The target was the B5 domain of the chloroplastic phenylalanine--tRNA ligase beta subunit from Phaeodactylum tricornutum.

Target sequence: KVLKPIVLNYKTIVEILGPIKKRTNEHLIYISPETVTDYLKRLNFKFLFDSSTLNWEVTIPSIRSDDITREIDLIEEVGRLHGFNNFLT

Starting nanobody (VHH), numbered sequentially along the chain: QVQLVESGGGLVQAGGSLRLSCAASGFTDRIITMNWFRRAPGKEREFVAAITVPNDITFYTDSVQGRFTISRDHAKNTVSLQMNSLRPEDTAVYYCAAFVRAPGVVVLYWGQGTRVTVSA

In silico complex, binder last:
Amino acid sequence: KVLKPIVLNYKTIVEILGPIKKRTNEHLIYISPETVTDYLKRLNFKFLFDSSTLNWEVTIPSIRSDDITREIDLIEEVGRLHGFNNFLT
Amino acid sequence: QVQLVESGGGLVQAGGSLRLSCAASGFTDRIITMNWFRRAPGKEREFVAAITVPNDITFYTDSVQGRFTISRDHAKNTVSLQMNSLRPEDTAVYYCAAFVRAPGVVVLYWGQGTRVTVSA
């Protein structure tokens, strides 16, 4: 089964997951692209990162192809690995 | 560490055009995107447009695609939003925003906003 890569946008991650719990009161703080990249590596997903567009093209292994089919599914994995209780939402 | 000042807002008739500007100052070397958001009366702030630094890749929300153009002036650290074919539903306070890389995180900075009113 040939699987189409999923495009993961950093802007969408920030929009959906929101800011992380911050130690300062002045500015909202967000998960970094480097942290997202680390999480994709932990999931053993292959990807190509484009720093000019802040996008990952992510190839989903067949074992996960039934439950990871859309960008939102990847965003949920990022949120889960970071810990949902570490976001302000 | 980053300060943003918007200008160019005002009153314009439907179908008209307006150009917003935002000047960034401070530690601008770490900006990864410059953005426009807007807040219409009684609504939450929504994304309008973004441009990446330094390669100028642009993104737009669907409702402004084809009508608004975001651009940057590299020499002045200024982002602009050219708004054409304005509609009454574009009425909002428009905010400049910058996502800025810091050690281990990304920090969001906001400007004070500039008001745009589009009359029927």

All structures and outcomes here were predicted rather than measured, and experiments might show otherwise.

## Design 1

The starting nanobody, the first baseline, received V to A at position 105 in CDR3. It had no reliable placement on the target, so V105 had no known partners. The mutation gave a predicted loss and was dropped. The design with the smaller alanine could not be placed either, leaving the loss unexplained.

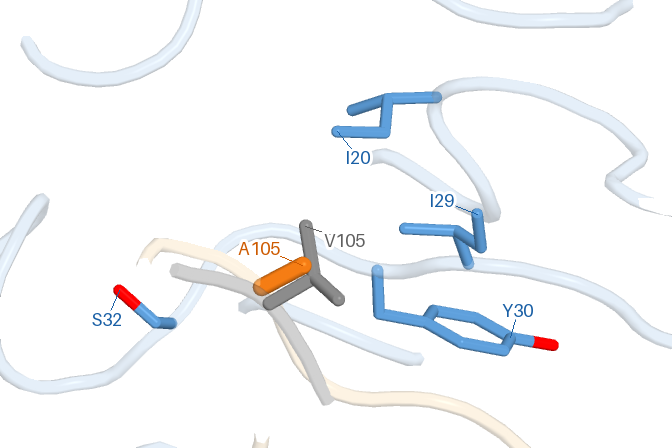
V to A at binder position 105, with the old side chain in gray, the new one in orange, and target I20, I29, Y30 and S32 in blue. Each close-up shows one of several predicted models, with close polar atoms joined by dashes; the discussion ignores those that don't recur across predictions.

## Design 2

The next CDR3 residue, whose contacts were also unknown, changed from V to W at position 106. This design came out behind in the prediction, and valine stayed. Where the bulky indole would sit remained uncertain.

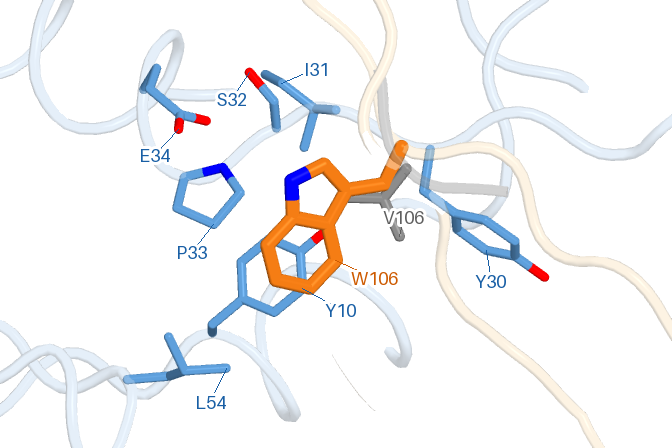
V to W at position 106, with target residues including Y30, S32 and P33.

## Design 3

Two CDR3 residues without assignable contacts were mutated together: V to L at position 106 and L to W at position 108. The design was expected to be a weaker binder than the baseline and was set aside. The added hydrophobic bulk did not settle the binding geometry.

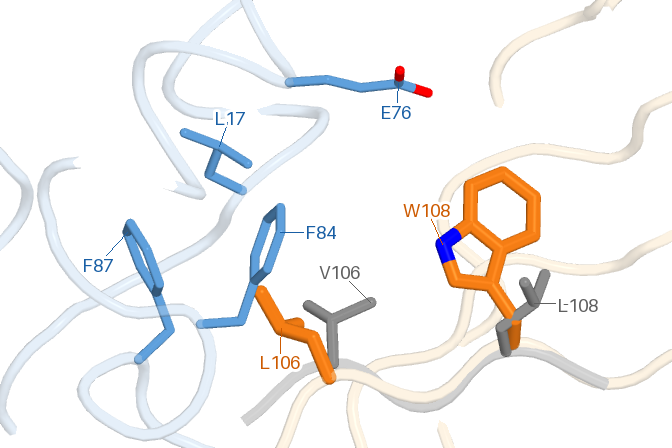
V to L at position 106 and L to W at position 108, with the old binder laid onto the new pose beside target L17, E76, F84 and F87.

## Design 4

This design combined V to E at position 105 with L to A at position 108, both in the unplaced CDR3. The modelled interface deteriorated, so neither was kept. With the docking still unclear, the effect of adding a charge could not be separated from that of trimming leucine.

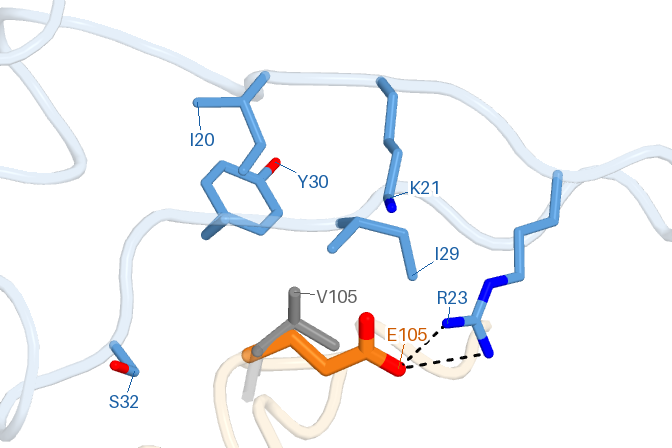
V to E at position 105, with target residues including K21, R23 and I29.

## Design 5

The binder received T to H at position 52 in CDR2 and V to Y at position 106 in CDR3. Neither old residue had established partners. A predicted loss followed, and the baseline held. The two new rings produced no dependable model of the complex.

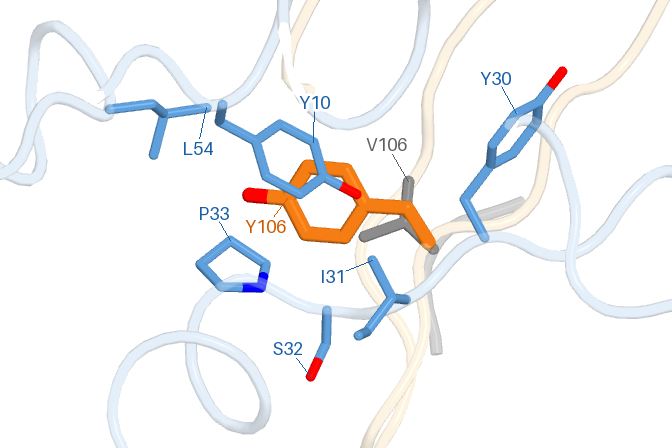
V to Y at position 106, with target residues including Y10, Y30 and P33.

## Design 6

I to G at position 32 in CDR1 was paired with V to L at position 105 in CDR3, again without known contacts. In the prediction the pair came out behind, and it was discarded. The binder's orientation stayed too doubtful to suggest a cause.

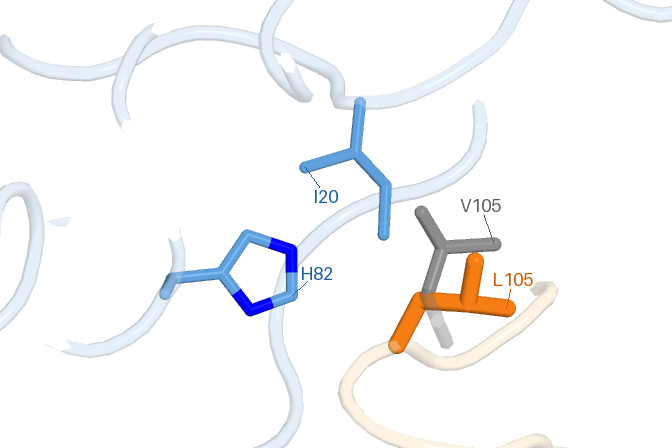
V to L at position 105, with the old binder superimposed on the new pose beside target I20 and H82.

## Design 7

R to F at position 101 exchanged a charged CDR3 side chain, its partners undetermined, for an aromatic one. The design was expected to bind more weakly, so arginine remained. No trustworthy contacts emerged for the phenylalanine.

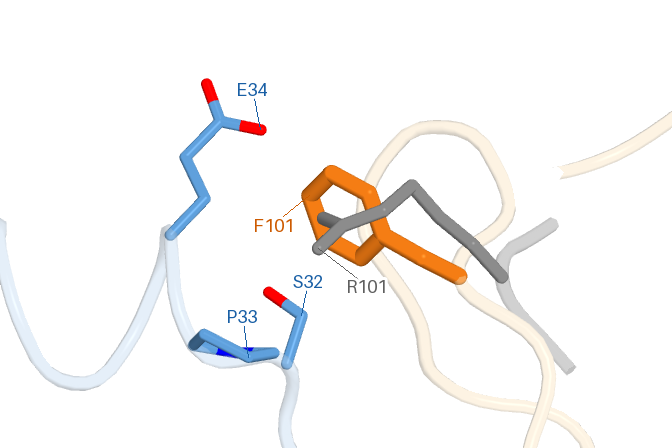
R to F at position 101, with target S32, P33 and E34.

## Design 8

F to Y at position 99 and V to S at position 105 each put a hydroxyl on a CDR3 site with unresolved contacts. The modelled interface deteriorated, and both were dropped. The complex remained too uncertain to show whether either hydroxyl found a partner.

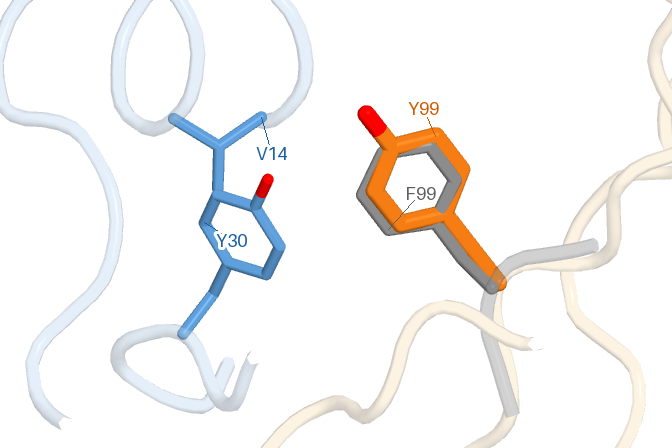
F to Y at position 99, with target V14 and Y30.

## Design 9

F to E at position 59 in CDR2 and V to N at position 105 in CDR3 replaced two hydrophobic residues whose partners were unknown. The result was a predicted loss, leaving the baseline unchanged. Removing nonpolar surface may have mattered, but no reliable geometry supported that inference.

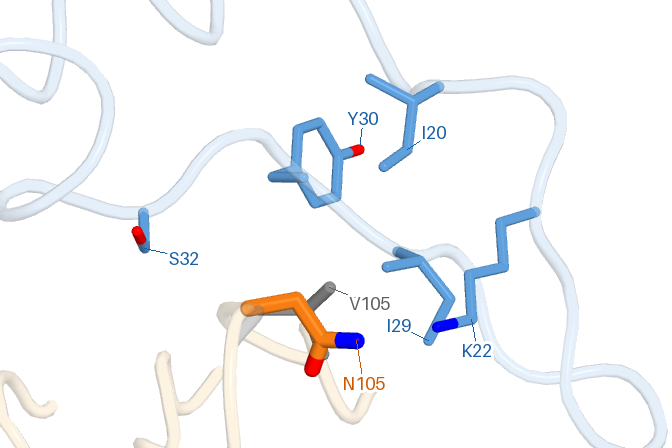
V to N at position 105, with target residues including I20, I29 and Y30.

## Design 10

N to G at position 55 removed a CDR2 side chain whose partners were likewise unknown. The predicted gain was large, and this design became the baseline.

The nanobody now took a defined position, with CDR3 hydrogen-bonded to the backbone of target L28 and Y30. G55 itself only grazed target S52, so direct contact hardly explained the gain. Glycine may have allowed a favorable CDR2 turn or made room for the target loop to approach.

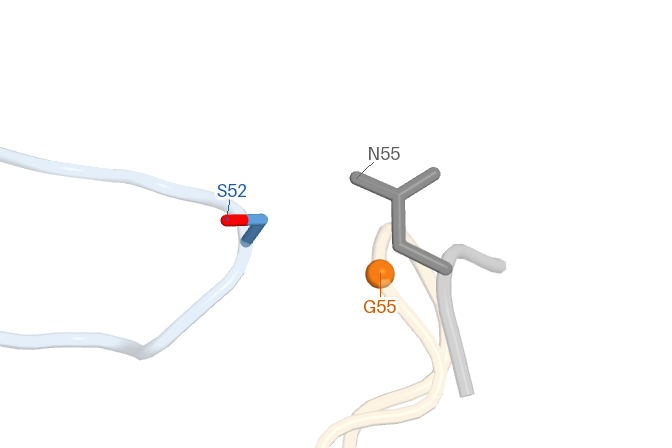
N to G at position 55, with target S52.

## Design 11

CDR3 received V to I at position 106 and L to H at position 108. V106 had shared a backbone hydrogen bond with target Y30 and rested against S32. L108 had bonded similarly to target L28 and leaned on Y30.

The design came out far behind in the prediction and was dropped. It no longer had a dependable placement. A larger branched residue at 106, a polar ring at 108, or both may have disturbed the backbone pairing.

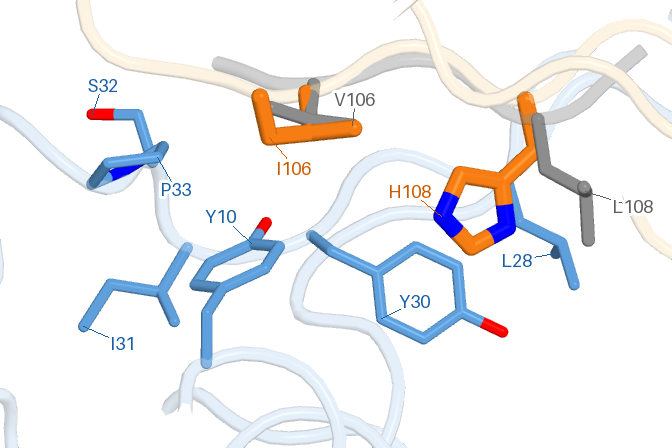
V to I at position 106 and L to H at position 108, with target residues including L28, Y30 and S32.

## Design 12

T to V at position 33 in CDR1 was combined with Y to F at position 109 in CDR3. T33 had just brushed target L54, and Y109 had lain against target H27. The modelled interface deteriorated sharply, and the baseline stayed.

Both new residues kept those contacts, but binder T52 lost its packing against target T53. Each mutation removed a hydroxyl, which might have shifted the loops, though the contacts did not explain so large a loss or identify the mutation responsible.

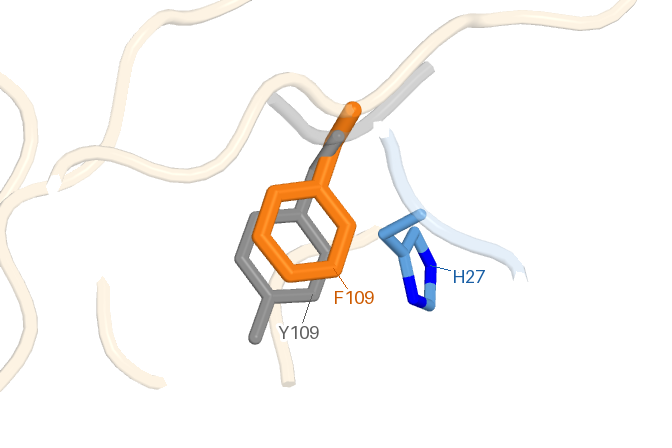
Y to F at position 109, with target H27.

## Design 13

I to V at position 57 shortened a CDR2 residue that had rested on target T53. This design came out ahead in the prediction and became the baseline.

V57 met both S52 and T53 of the target, while binder F59 lost contact with target K11. The smaller branched side chain probably fitted more closely against this target loop.

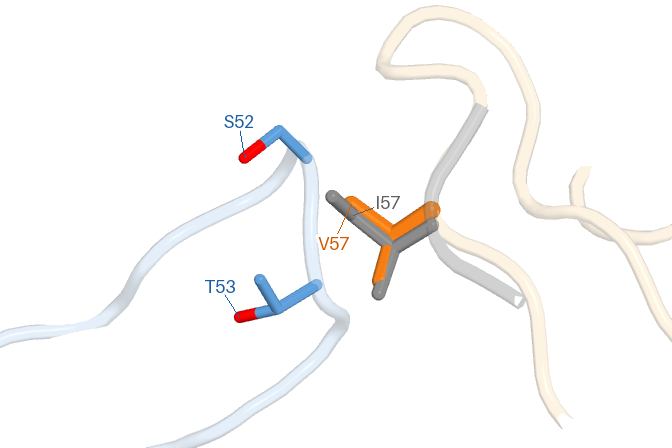
I to V at position 57, with target S52 and T53.

## Design 14

The mutations were P to A at position 54 in CDR2 and R to S at position 101 in CDR3. P54 had lightly touched target S51, and R101 had formed a salt bridge with target E34. The design was expected to be a stronger binder, and both mutations were carried forward.

A54 grazed target S51 and S52, S101 had no lasting partner, and binder F59 regained target K11. The salt bridge appeared dispensable, perhaps because exposed charge pairs often barely repay the cost of shedding water. Neither mutation could be credited alone.

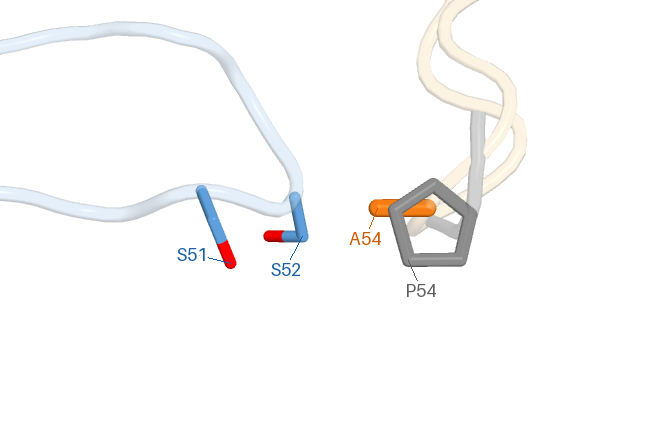
P to A at position 54, with target S51 and S52.

## Design 15

T to M at position 33 was paired with A to P at position 54, restoring proline. T33 had made only marginal contact with target L54, as had A54 with target S51 and S52. The modelled interface improved, making this the baseline.

M33 lay against target helix residues Y10 and K11, and P54 settled against target S52. Binder G55 gained a backbone hydrogen bond with that serine, while binder I32 and F59 reached target P33 and N9, respectively. Methionine's flexible length plausibly bridged a gap to the helix, and proline may have steadied CDR2, but their contributions were not separated.

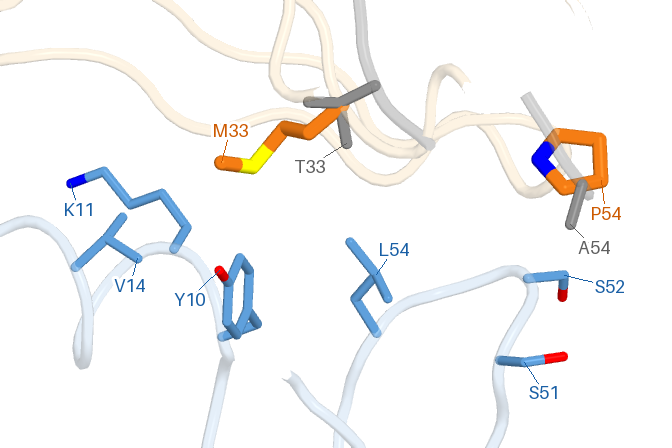
T to M at position 33 and A to P at position 54, with target residues including Y10, K11 and S52.

## Design 16

L to V at position 108 shortened a CDR3 side chain. L108 had nestled against target L28 and Y30, with its backbone hydrogen-bonded to target H27 and L28. The mutation brought a predicted loss and was not kept.

V108 retained the L28 backbone bond and the Y30 contact but lost the H27 bond and the L28 packing. Valine was probably too short to cover both target side chains.

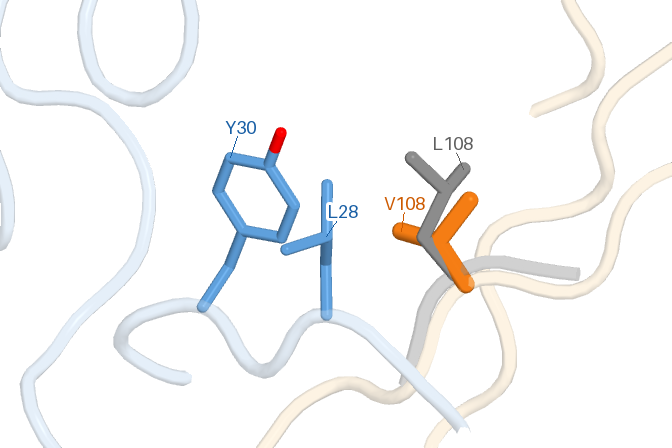
L to V at position 108, with target L28 and Y30.

## Design 17

M to E at position 33 put a charge where methionine had lain against target Y10 and K11. The design was expected to be a much weaker binder, so methionine stayed.

E33 only skimmed target K11 and L54, forming no salt bridge with the lysine. Binder T52 lost its packing against target T53 and L54, as did binder P54 against target S52. A carboxylate was probably costly to bury here, and the disturbance seemed to spread to CDR2.

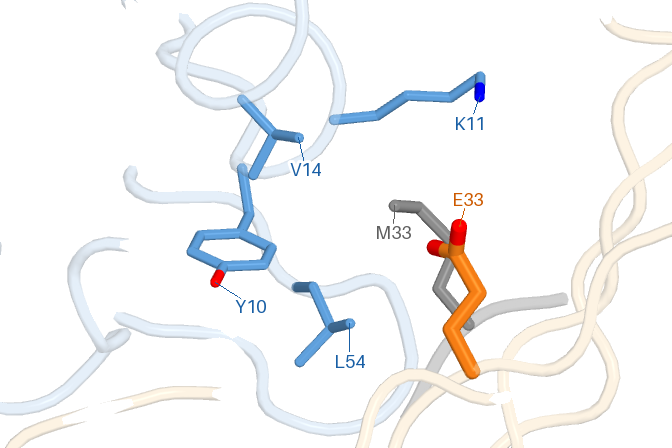
M to E at position 33, with target Y10, K11, V14 and L54.

## Design 18

Y to H at position 109 changed the CDR3 ring that had rested against target H27. The prediction was essentially unchanged, and the baseline kept tyrosine.

H109 maintained that contact, although binder M33 lost target Y10. A smaller ring apparently sufficed at this position.

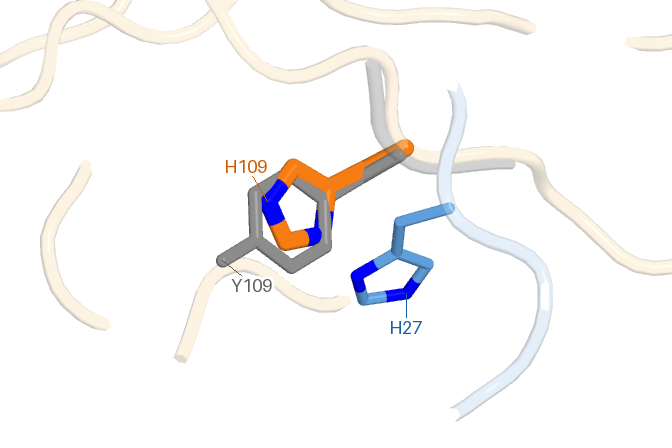
Y to H at position 109, with target H27.

## Final design and interface

Design 15 was the best overall, with a confidently modelled interface, and came out far ahead of the start in the prediction. It carried T to M at position 33, N to G at position 55, I to V at position 57 and R to S at position 101.

Final sequence: QVQLVESGGGLVQAGGSLRLSCAASGFTDRIIMMNWFRRAPGKEREFVAAITVPGDVTFYTDSVQGRFTISRDHAKNTVSLQMNSLRPEDTAVYYCAAFVSAPGVVVLYWGQGTRVTVSA

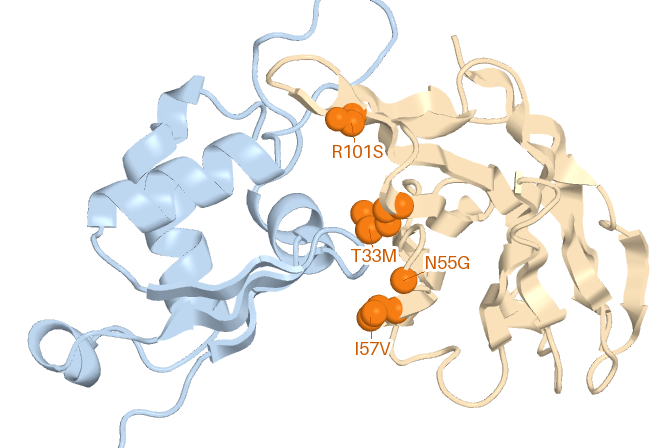
The whole final complex, with the target in pale blue, the binder in pale orange and the side chains that differ from the start as orange spheres.

The predictions favored a compact CDR2 against the target's S52 and T53 loop. Glycine at binder position 55 had the clearest support, and valine was preferred to isoleucine at 57. Binder T52 hydrogen-bonded to the backbone of target S52, with P54 resting against the same residue.

Along the target's H27 to Y30 loop, the favored CDR3 paired its backbone through V106 and L108, while V105 and V107 covered target I29. Position 108 benefited from leucine's reach, and 109 accepted tyrosine or histidine. A salt bridge from 101 was not required.

Elsewhere, the favored binder offered hydrophobic side chains: M33 against target Y10 and K11, F59 and framework F47 against K11, F99 against target V14 and Y30, and I32 against target P33 and L54. Apart from M33, these rested on modelled contacts rather than isolated mutations.

The predictions argued against glutamate at binder position 33, asparagine at 55 and valine at 108. They also strongly disfavored two combinations: isoleucine at 106 with histidine at 108, and valine at 33 with phenylalanine at 109.